The target is cytokine-like protein 1 from Ostariophysi.

Target sequence: MLRNTLCFLTLVPLVWGQPYPIPPTCYTKVLTMGKEISQRVVEMKTSHDTRSCTHHMPYLNIDVHNACVMHTMNSYMSMLDGLRQRRCGYSRRVQALRGMIRQLYIIMSQRCHGELVFTVDNCAALERRPMGG

Starting nanobody, numbered sequentially along the chain: QVQLVESGGGLAKPGGSLRLSCVATGTIDDILLAGWYRQAPGKDRELVAEIKSDGTTNYADSVKGRFTISRDDAKNAVYLQMSDLKSEDTAVYYCNIHALLIPGFRLGLKEYWGQGTRVTVSS

Predicted starting complex, target first:
């Protein structure tokens, strides 16, 4: 009589089926990082310790589908490196901002295993808008 | 097109209260930083209070404990509750908003300024 064998087969635990947090898609990750970068750009341009050197810097515009964003991120990191070289406004906040831009650059350069697709390459369309108004 | 509409200024007595309001018209995806600045005659514009999207606030030393900044994201509004007003608070008050705009998968950040609202505190 093999009653225990049948009960065991029907009670296979759903360890693989247990709900794990589903990671965000690559587009969601890129947009979330872009929002965080935007917050830090605002903080850099307005904070006491950095604003005298940074208030004229452009905002960083991000377009997930525009390949020119890769050049824009590189140019922005170069502007931040210039603050260090001139010893003007470089701080932990600027260093952290540069690191986040580099991390986003790396993620986008790897195309998230094919999930991220550039459909346009137009730097003029990615134009920055300074304060004015 | 985003514009800021300020209200709530006017004349107050010392020790009195006023509540400034700033409402952003148009479509905004997030207000990353909002604040109030003021400019008294013959002086430079100075920060009064600011509030980040996570609710973190920062106040000028001269207004700590008397002024409170708040935001209502459903209305795209920013408020400055001014209490215990002093003659030194007399100035034109300007709303400032750093807004995130995400049309499609394009992420842009723009800064907006209000036209200014006058606050006069006189005995």
């Amino acid at each position: 009589m093999l009653r225990n064998t049948l009960c065991f087969l029907t009670l296979v635990p759903l360890v693989w089926g247990q709900p794990y947090p589903i990671p965000p898609t690559c587009y969601t990750k890129v947009l979330t990082m872009g929002k965080e970068i935007s917050q830090r750009v605002v903080e850099m341009k307005t904070s006491h310790d950095t604003r005298s050197c940074t208030h004229h810097m452009p905002y960083l515009n991000i377009d997930v589908h525009n390949a020119c964003v890769m050049h824009t991120m590189n140019s922005y990191m170069s502007m931040l490196d210039g603050l260090r070289q001139r010893r003007c406004g470089y701080s932990r906040r600027v260093q952290a901002l540069r690191g986040m831009i580099r991390q986003l650059y790396i993620i986008m350069s790897q195309r998230c295993h094919g999930e991220l697709v550039f459909t346009v390459d137009n730097c003029a369309a990615l134009e920055r808008r300074p304060m004015g108004g | 097109q985003v514009q800021l509409v300020e209200s709530g200024g006017g004349l107050a007595k010392p020790g009195g209260s006023l509540r400034l309001s700033c409402v952003a018209t148009g479509t905004i995806d997030d207000i990353l930083l909002a604040g109030w600045y003021r400019q008294a005659p013959g002086k430079d514009r100075e920060l009064v209070a600011e509030i980040k999207s996570d609710g973190t606030t920062n106040y000028a030393d001269s207004v700590k404990g008397r002024f409170t900044i708040s935001r209502d994201d459903a209305k795209n509004a920013v408020y400055l509750q001014m209490s215990d007003l002093k003659s030194e608070d007399t100035a034109v008050y300007y709303c400032n908003i750093h807004a995130l705009l995400i049309p499609g998968f394009r992420l842009g950040l723009k800064e907006y300024w209000g036209q200014g609202t006058r606050v006069t505190v006189s005995s």

Every effect described here rests on how a predictive model rates the interface, so structures and outcomes alike are computed rather than measured.

The first design changes the binder's leucine 33 to valine and ranks worse than the start. Leu33, in CDR1, lies against Val42 and Thr46 on a target helix. Valine keeps Val42 but lets go of Thr46, so it is probably too short to cover this patch.

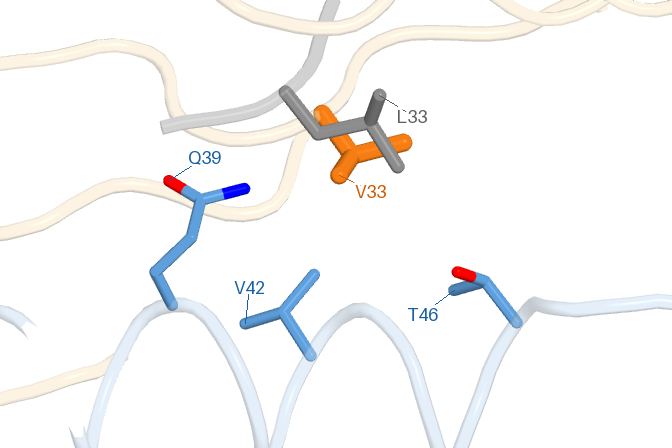
Leucine 33 to valine beside target Gln39, Val42 and Thr46, with the old side chain gray, the new one orange and target residues blue. Only one of the repeated predictions is pictured each time, with dashes for its possible hydrogen bonds; the description keeps to bonds found in a majority of the models.

Changing histidine 98 to tyrosine and glutamate 111 to proline, both in CDR3, is predicted to impair binding severely. His98 rests on the target's Val42 and hydrogen-bonds to its Tyr59, which Glu111 only grazes. The variant cannot be placed reliably on the target. A larger ring or a stiffer backbone could be responsible.

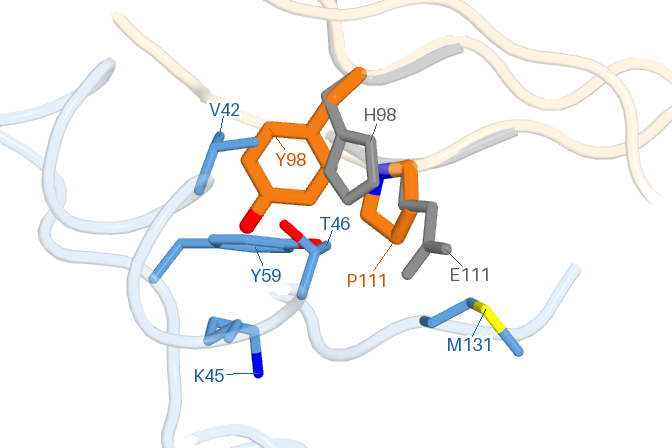
Histidine 98 to tyrosine and glutamate 111 to proline, overlaid on the earlier pose near target Val42, Thr46 and Tyr59.

With leucine 109 to isoleucine and glutamate 111 to proline, the design ranks worse. Isoleucine meets the same target residues as leucine, Ser38, Val42 and Tyr59, and proline now leans on Tyr59. Since packing is preserved, the contacts do not explain the decline.

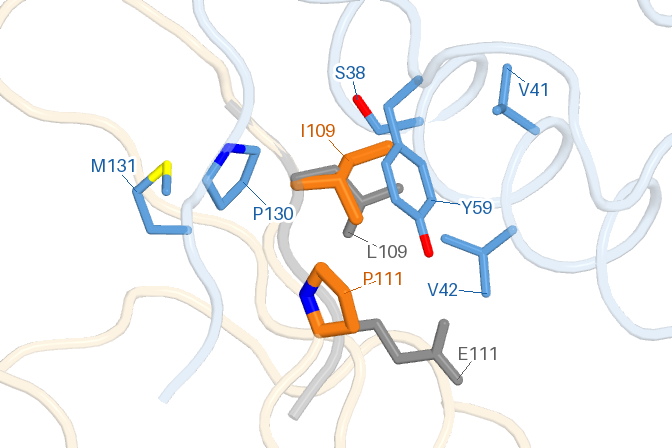
Leucine 109 to isoleucine and glutamate 111 to proline, with target Ser38, Val41, Val42 and Tyr59.

Serine 53 to threonine, paired with leucine 107 to phenylalanine, is predicted to impair binding. In CDR2, Ser53 hydrogen-bonds to the target's Gln39, whereas threonine makes no lasting contact. In CDR3, phenylalanine keeps leucine's contacts with target Gly34, Lys35 and Ile62 and adds Leu31. The lost hydrogen bond or the added bulk may be the cost.

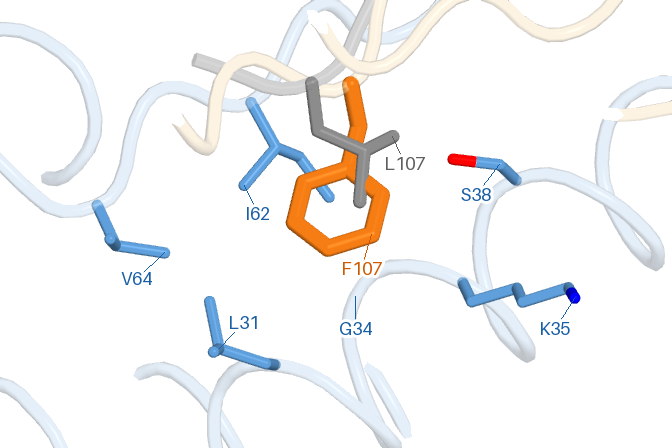
Leucine 107 to phenylalanine among target Leu31, Gly34, Lys35 and Ile62.

A design combining aspartate 29 to phenylalanine with leucine 109 to isoleucine ranks far worse. Asp29, in CDR1, has no stable partner, and phenylalanine only brushes the target's Lys35, while Ile109 keeps leucine's contacts. Removing a negative charge near that lysine might matter, but the contacts hardly account for so large a drop.

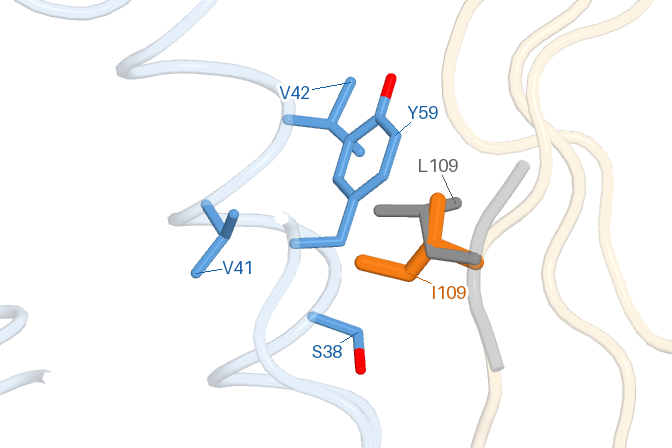
Leucine 109 to isoleucine against target Ser38, Val41, Val42 and Tyr59.

Replacing arginine 106 with leucine and leucine 109 with glutamine is predicted to impair binding greatly, and no dependable bound arrangement emerges. Arg106, in CDR3, lies against the target's Asp63 and hydrogen-bonds to the backbone of its Ala125. The pair removes a positive charge beside an acid and puts a polar amide against target Val42 and Tyr59, and either could be a poor match.

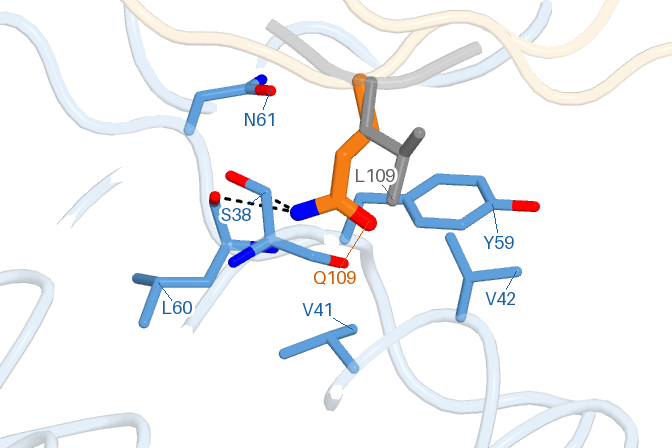
Leucine 109 to glutamine near target Ser38, Val41, Val42 and Tyr59.

Arginine 106 to lysine together with leucine 109 to isoleucine ranks better. Lysine stays against the target's Asp63 and keeps the positive charge, though it gives up the bond to Ala125. Ile109 packs as leucine does. The binder's Lys110 is no longer close to the like-charged target Arg129, but that also happens in designs that rank worse, so the contacts leave the gain unexplained. Both replacements are kept in what is now the working design.

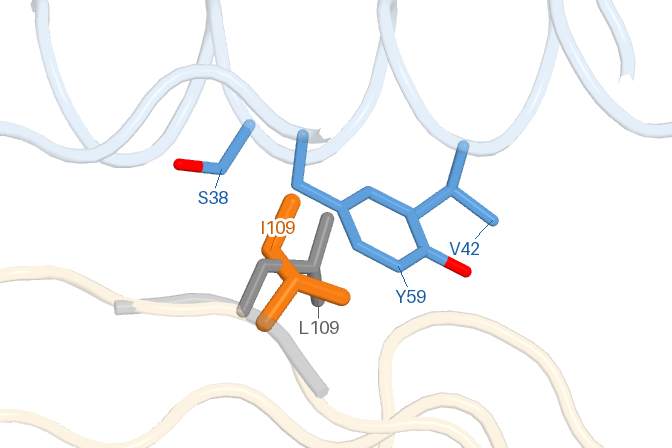
Leucine 109 to isoleucine with target Ser38, Val42 and Tyr59.

On that background, glycine 108 to aspartate is predicted to improve binding. Both residues make only glancing contact with Asn61 in a target loop, but the binder's neighbouring Ile109 gains a backbone hydrogen bond to it. Aspartate, being less flexible than glycine, may settle this part of CDR3 into a shape that suits the loop. It joins the working design.

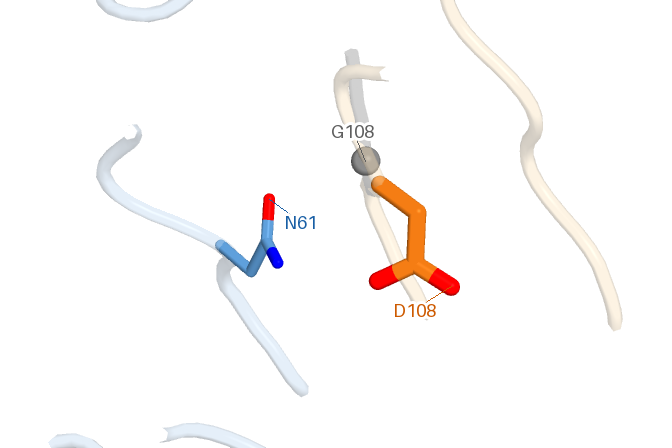
Glycine 108 to aspartate beside target Asn61.

The next design takes leucine 100 to histidine and phenylalanine 105 to glycine, both in CDR3, and ranks better. Histidine keeps leucine's packing on the target's Lys35 and adds a hydrogen bond to Ser38. Glycine gives up the ring's contacts with target Tyr27, Leu31, Val64 and His65 but retains the main-chain hydrogen bond to Val64. The binder's Asp29 and Asp30 now both form salt bridges with Lys35. The new polar contacts or a more relaxed loop may outweigh the lost packing, and both replacements are carried forward.

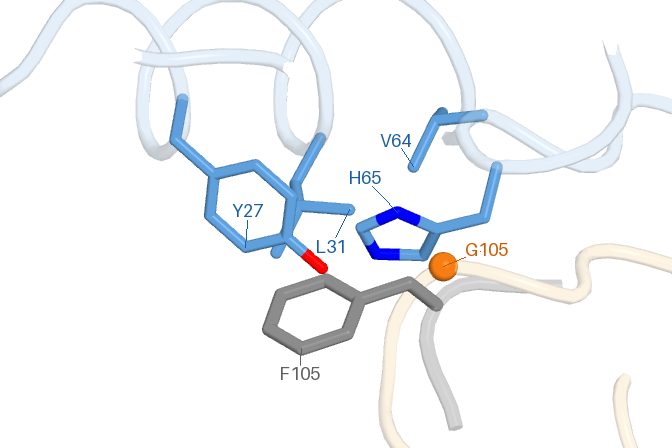
Phenylalanine 105 to glycine near target Tyr27, Leu31, Val64 and His65.

When histidine 98 goes to threonine and lysine 106 back to arginine, the design ranks far worse than the working design. Threonine still touches the target's Tyr59 but loses the hydrogen bond to it and the packing on Val42. Arginine forms a salt bridge with target Asp63, yet also comes close to the positive Arg128. Either the shorter reach at 98 or that repulsion could contribute.

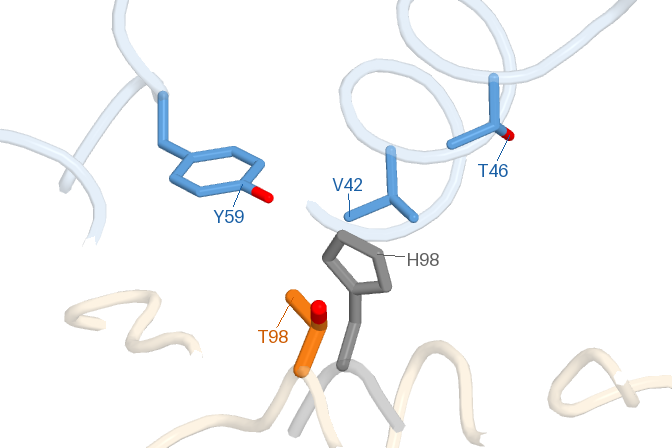
Histidine 98 to threonine with target Val42, Thr46 and Tyr59.

Aspartate 30 to leucine leaves the ranking essentially unchanged, and the working design keeps its aspartate. Leucine only skims the target's Lys35, and the salt bridges to it from both Asp30 and Asp29 disappear. These CDR1 charge pairs seem to add little, perhaps because water competes for them.

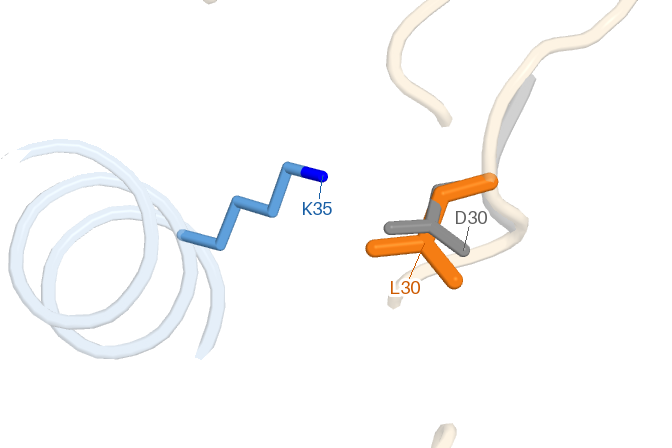
Aspartate 30 to leucine beside target Lys35.

Glycine 105 to arginine is predicted to impair binding sharply. Arginine keeps the main-chain bond to the target's Val64, lies against Asp63 and His65, and forms a salt bridge with Asp63. The binder's Asp30 loses its bridge to Lys35, but the previous design tolerates that. The contacts do not explain the fall, and the loop may simply favor glycine's backbone freedom here.

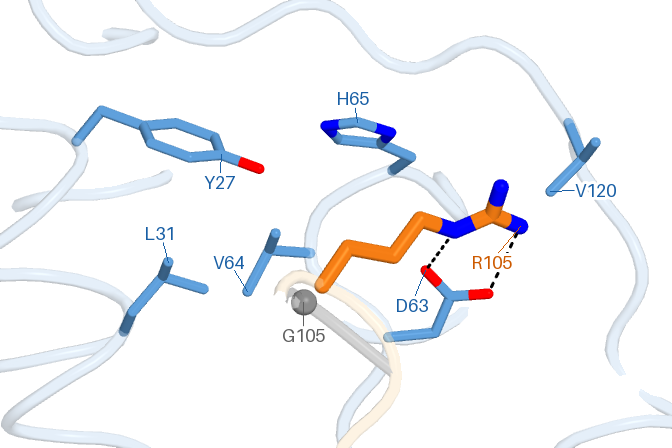
Glycine 105 to arginine near target Asp63, Val64 and His65.

The combination of aspartate 30 to histidine and glycine 105 to alanine ranks worse. His30 has no persistent contact, and both CDR1 salt bridges to the target's Lys35 are gone. Alanine holds the backbone bond to target Val64 and adds nothing. Since leucine at 30 sheds the same bridges without penalty, suspicion falls on the alanine, though it is not tried alone.

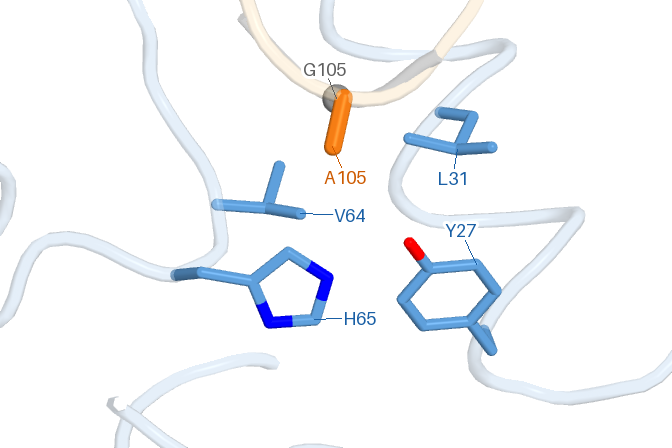
Glycine 105 to alanine near target Tyr27, Leu31, Val64 and His65.

Leucine 33 to phenylalanine is predicted to impair binding. Like valine earlier, the ring keeps the target's Val42 and loses Thr46. With a smaller and a larger hydrophobic side chain both falling short, leucine's particular shape appears best suited to spanning the two.

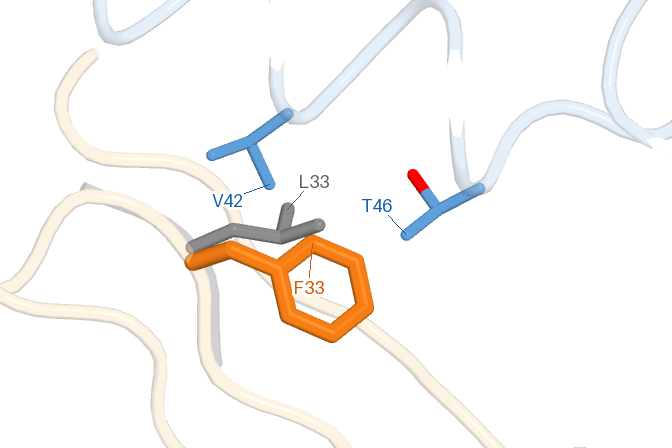
Leucine 33 to phenylalanine against target Val42 and Thr46.

With aspartate 29 to glutamate and glycine 105 to leucine, the design again ranks worse. Glutamate keeps the charge, but the salt bridge with the target's Lys35 dwindles to a light touch. Leucine retains the backbone bond to target Val64 and picks up His65. The effects cannot be separated, although the result fits a preference for glycine at 105.

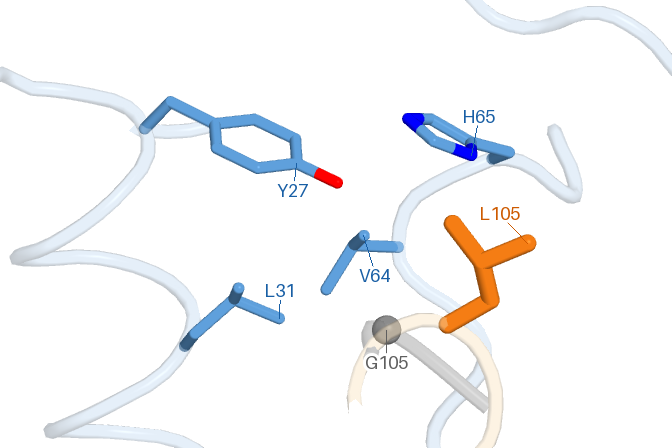
Glycine 105 to leucine near target Tyr27, Leu31, Val64 and His65.

Changing glycine 104 to leucine makes the design rank far worse. This CDR3 glycine only just reaches the target's Leu31, and leucine finds no steady partner. Further along, the binder's Glu111 loses the hydrogen bond it makes to target Tyr59 in the working design. The likely cost is in the loop's shape, since glycine allows backbone angles that leucine resists.

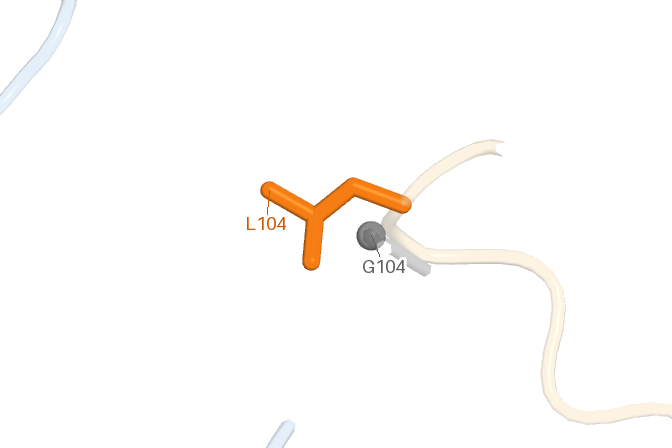
Glycine 104 to leucine, with no target residue close enough to be drawn.

Returning histidine 100 to leucine while changing glutamate 111 to proline is predicted to impair binding heavily. Leucine still lies on the target's Lys35 but cannot hydrogen-bond to Ser38, and proline trades the hydrogen bond to target Tyr59 for simple packing. The binder's Leu32 also loses its backbone bond to Gln39. The loss of these polar anchors plausibly explains the drop, with the blame undivided.

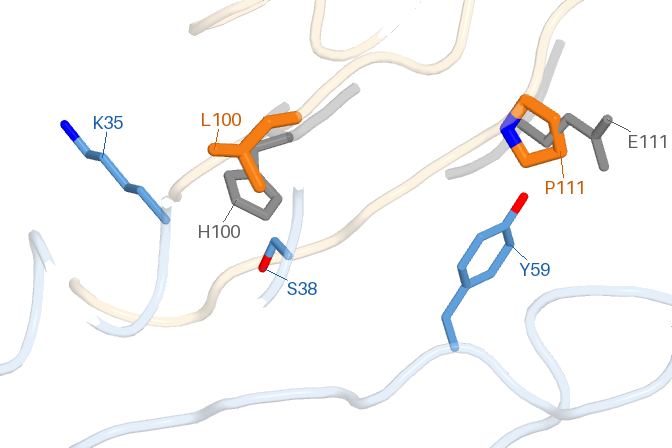
Histidine 100 to leucine and glutamate 111 to proline, with target Lys35, Ser38 and Tyr59.

Leucine 107 to glycine ranks far worse, and the variant has no trustworthy placement on the target. Leu107 lies over Gly34 and Lys35 of the target helix and against Ile62 in the adjoining loop, to which it also hydrogen-bonds main chain to main chain. Removing its side chain probably empties a central hydrophobic site and loosens that pairing.

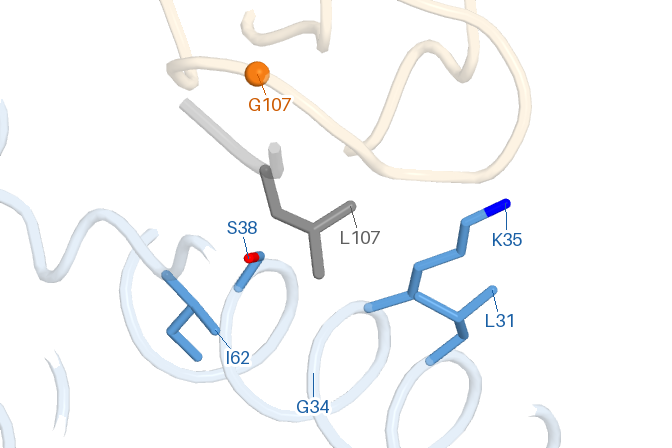
Leucine 107 to glycine, overlaid on the earlier pose near target Gly34, Lys35 and Ile62.

The best design overall therefore carries leucine 100 to histidine, phenylalanine 105 to glycine, arginine 106 to lysine, glycine 108 to aspartate and leucine 109 to isoleucine, all in CDR3. It ranks far better than the start, and its interface is predicted with confidence.

Final sequence: QVQLVESGGGLAKPGGSLRLSCVATGTIDDILLAGWYRQAPGKDRELVAEIKSDGTTNYADSVKGRFTISRDDAKNAVYLQMSDLKSEDTAVYYCNIHAHLIPGGKLDIKEYWGQGTRVTVSS

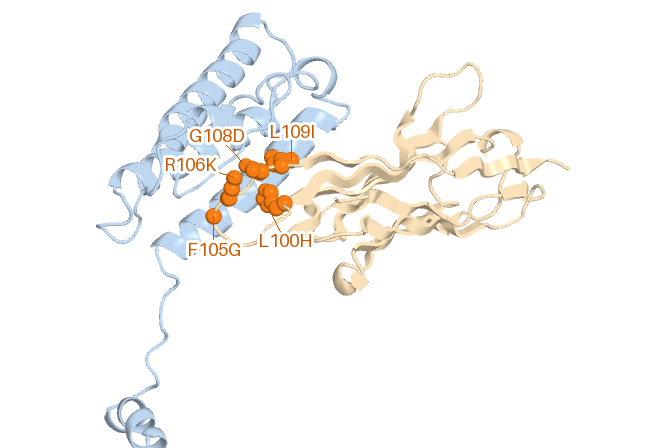
The whole final complex, with the target pale blue, the binder pale orange and the side chains that differ from the start as orange spheres.

For this target, the predictions favor a binder that covers the helix face from Gly34 to Thr46 while pairing its CDR3 backbone with the loop at Asn61, Ile62 and Val64. The hydrophobic positions do best with medium aliphatic side chains: Leu107 over target Gly34 and Ile62, Leu33 across Val42 and Thr46, and Ile109 against Val41, Val42 and Tyr59. Around these, the best design places hydrogen-bonding groups, with His100 to target Ser38, His98 and Glu111 to Tyr59, and Ser53 to Gln39. It also sets Lys52 against target Glu43 and Lys106 beside Asp63, although the value of each charge is not isolated. Aspartate is favored over glycine at binder position 108, and glycine at 104 and 105, apparently for the shape they give the loop.

The predictions argue against stripping the side chain from 107, resizing Leu33, or putting bulk at 104 or 105. Proline at 111, substitutes for His98 and glutamine at 109 appear only in designs that rank worse, though always alongside another replacement. Salt bridges alone are a poor guide, since those to target Lys35 can be lost with little predicted effect and a new one to Asp63 guarantees no gain.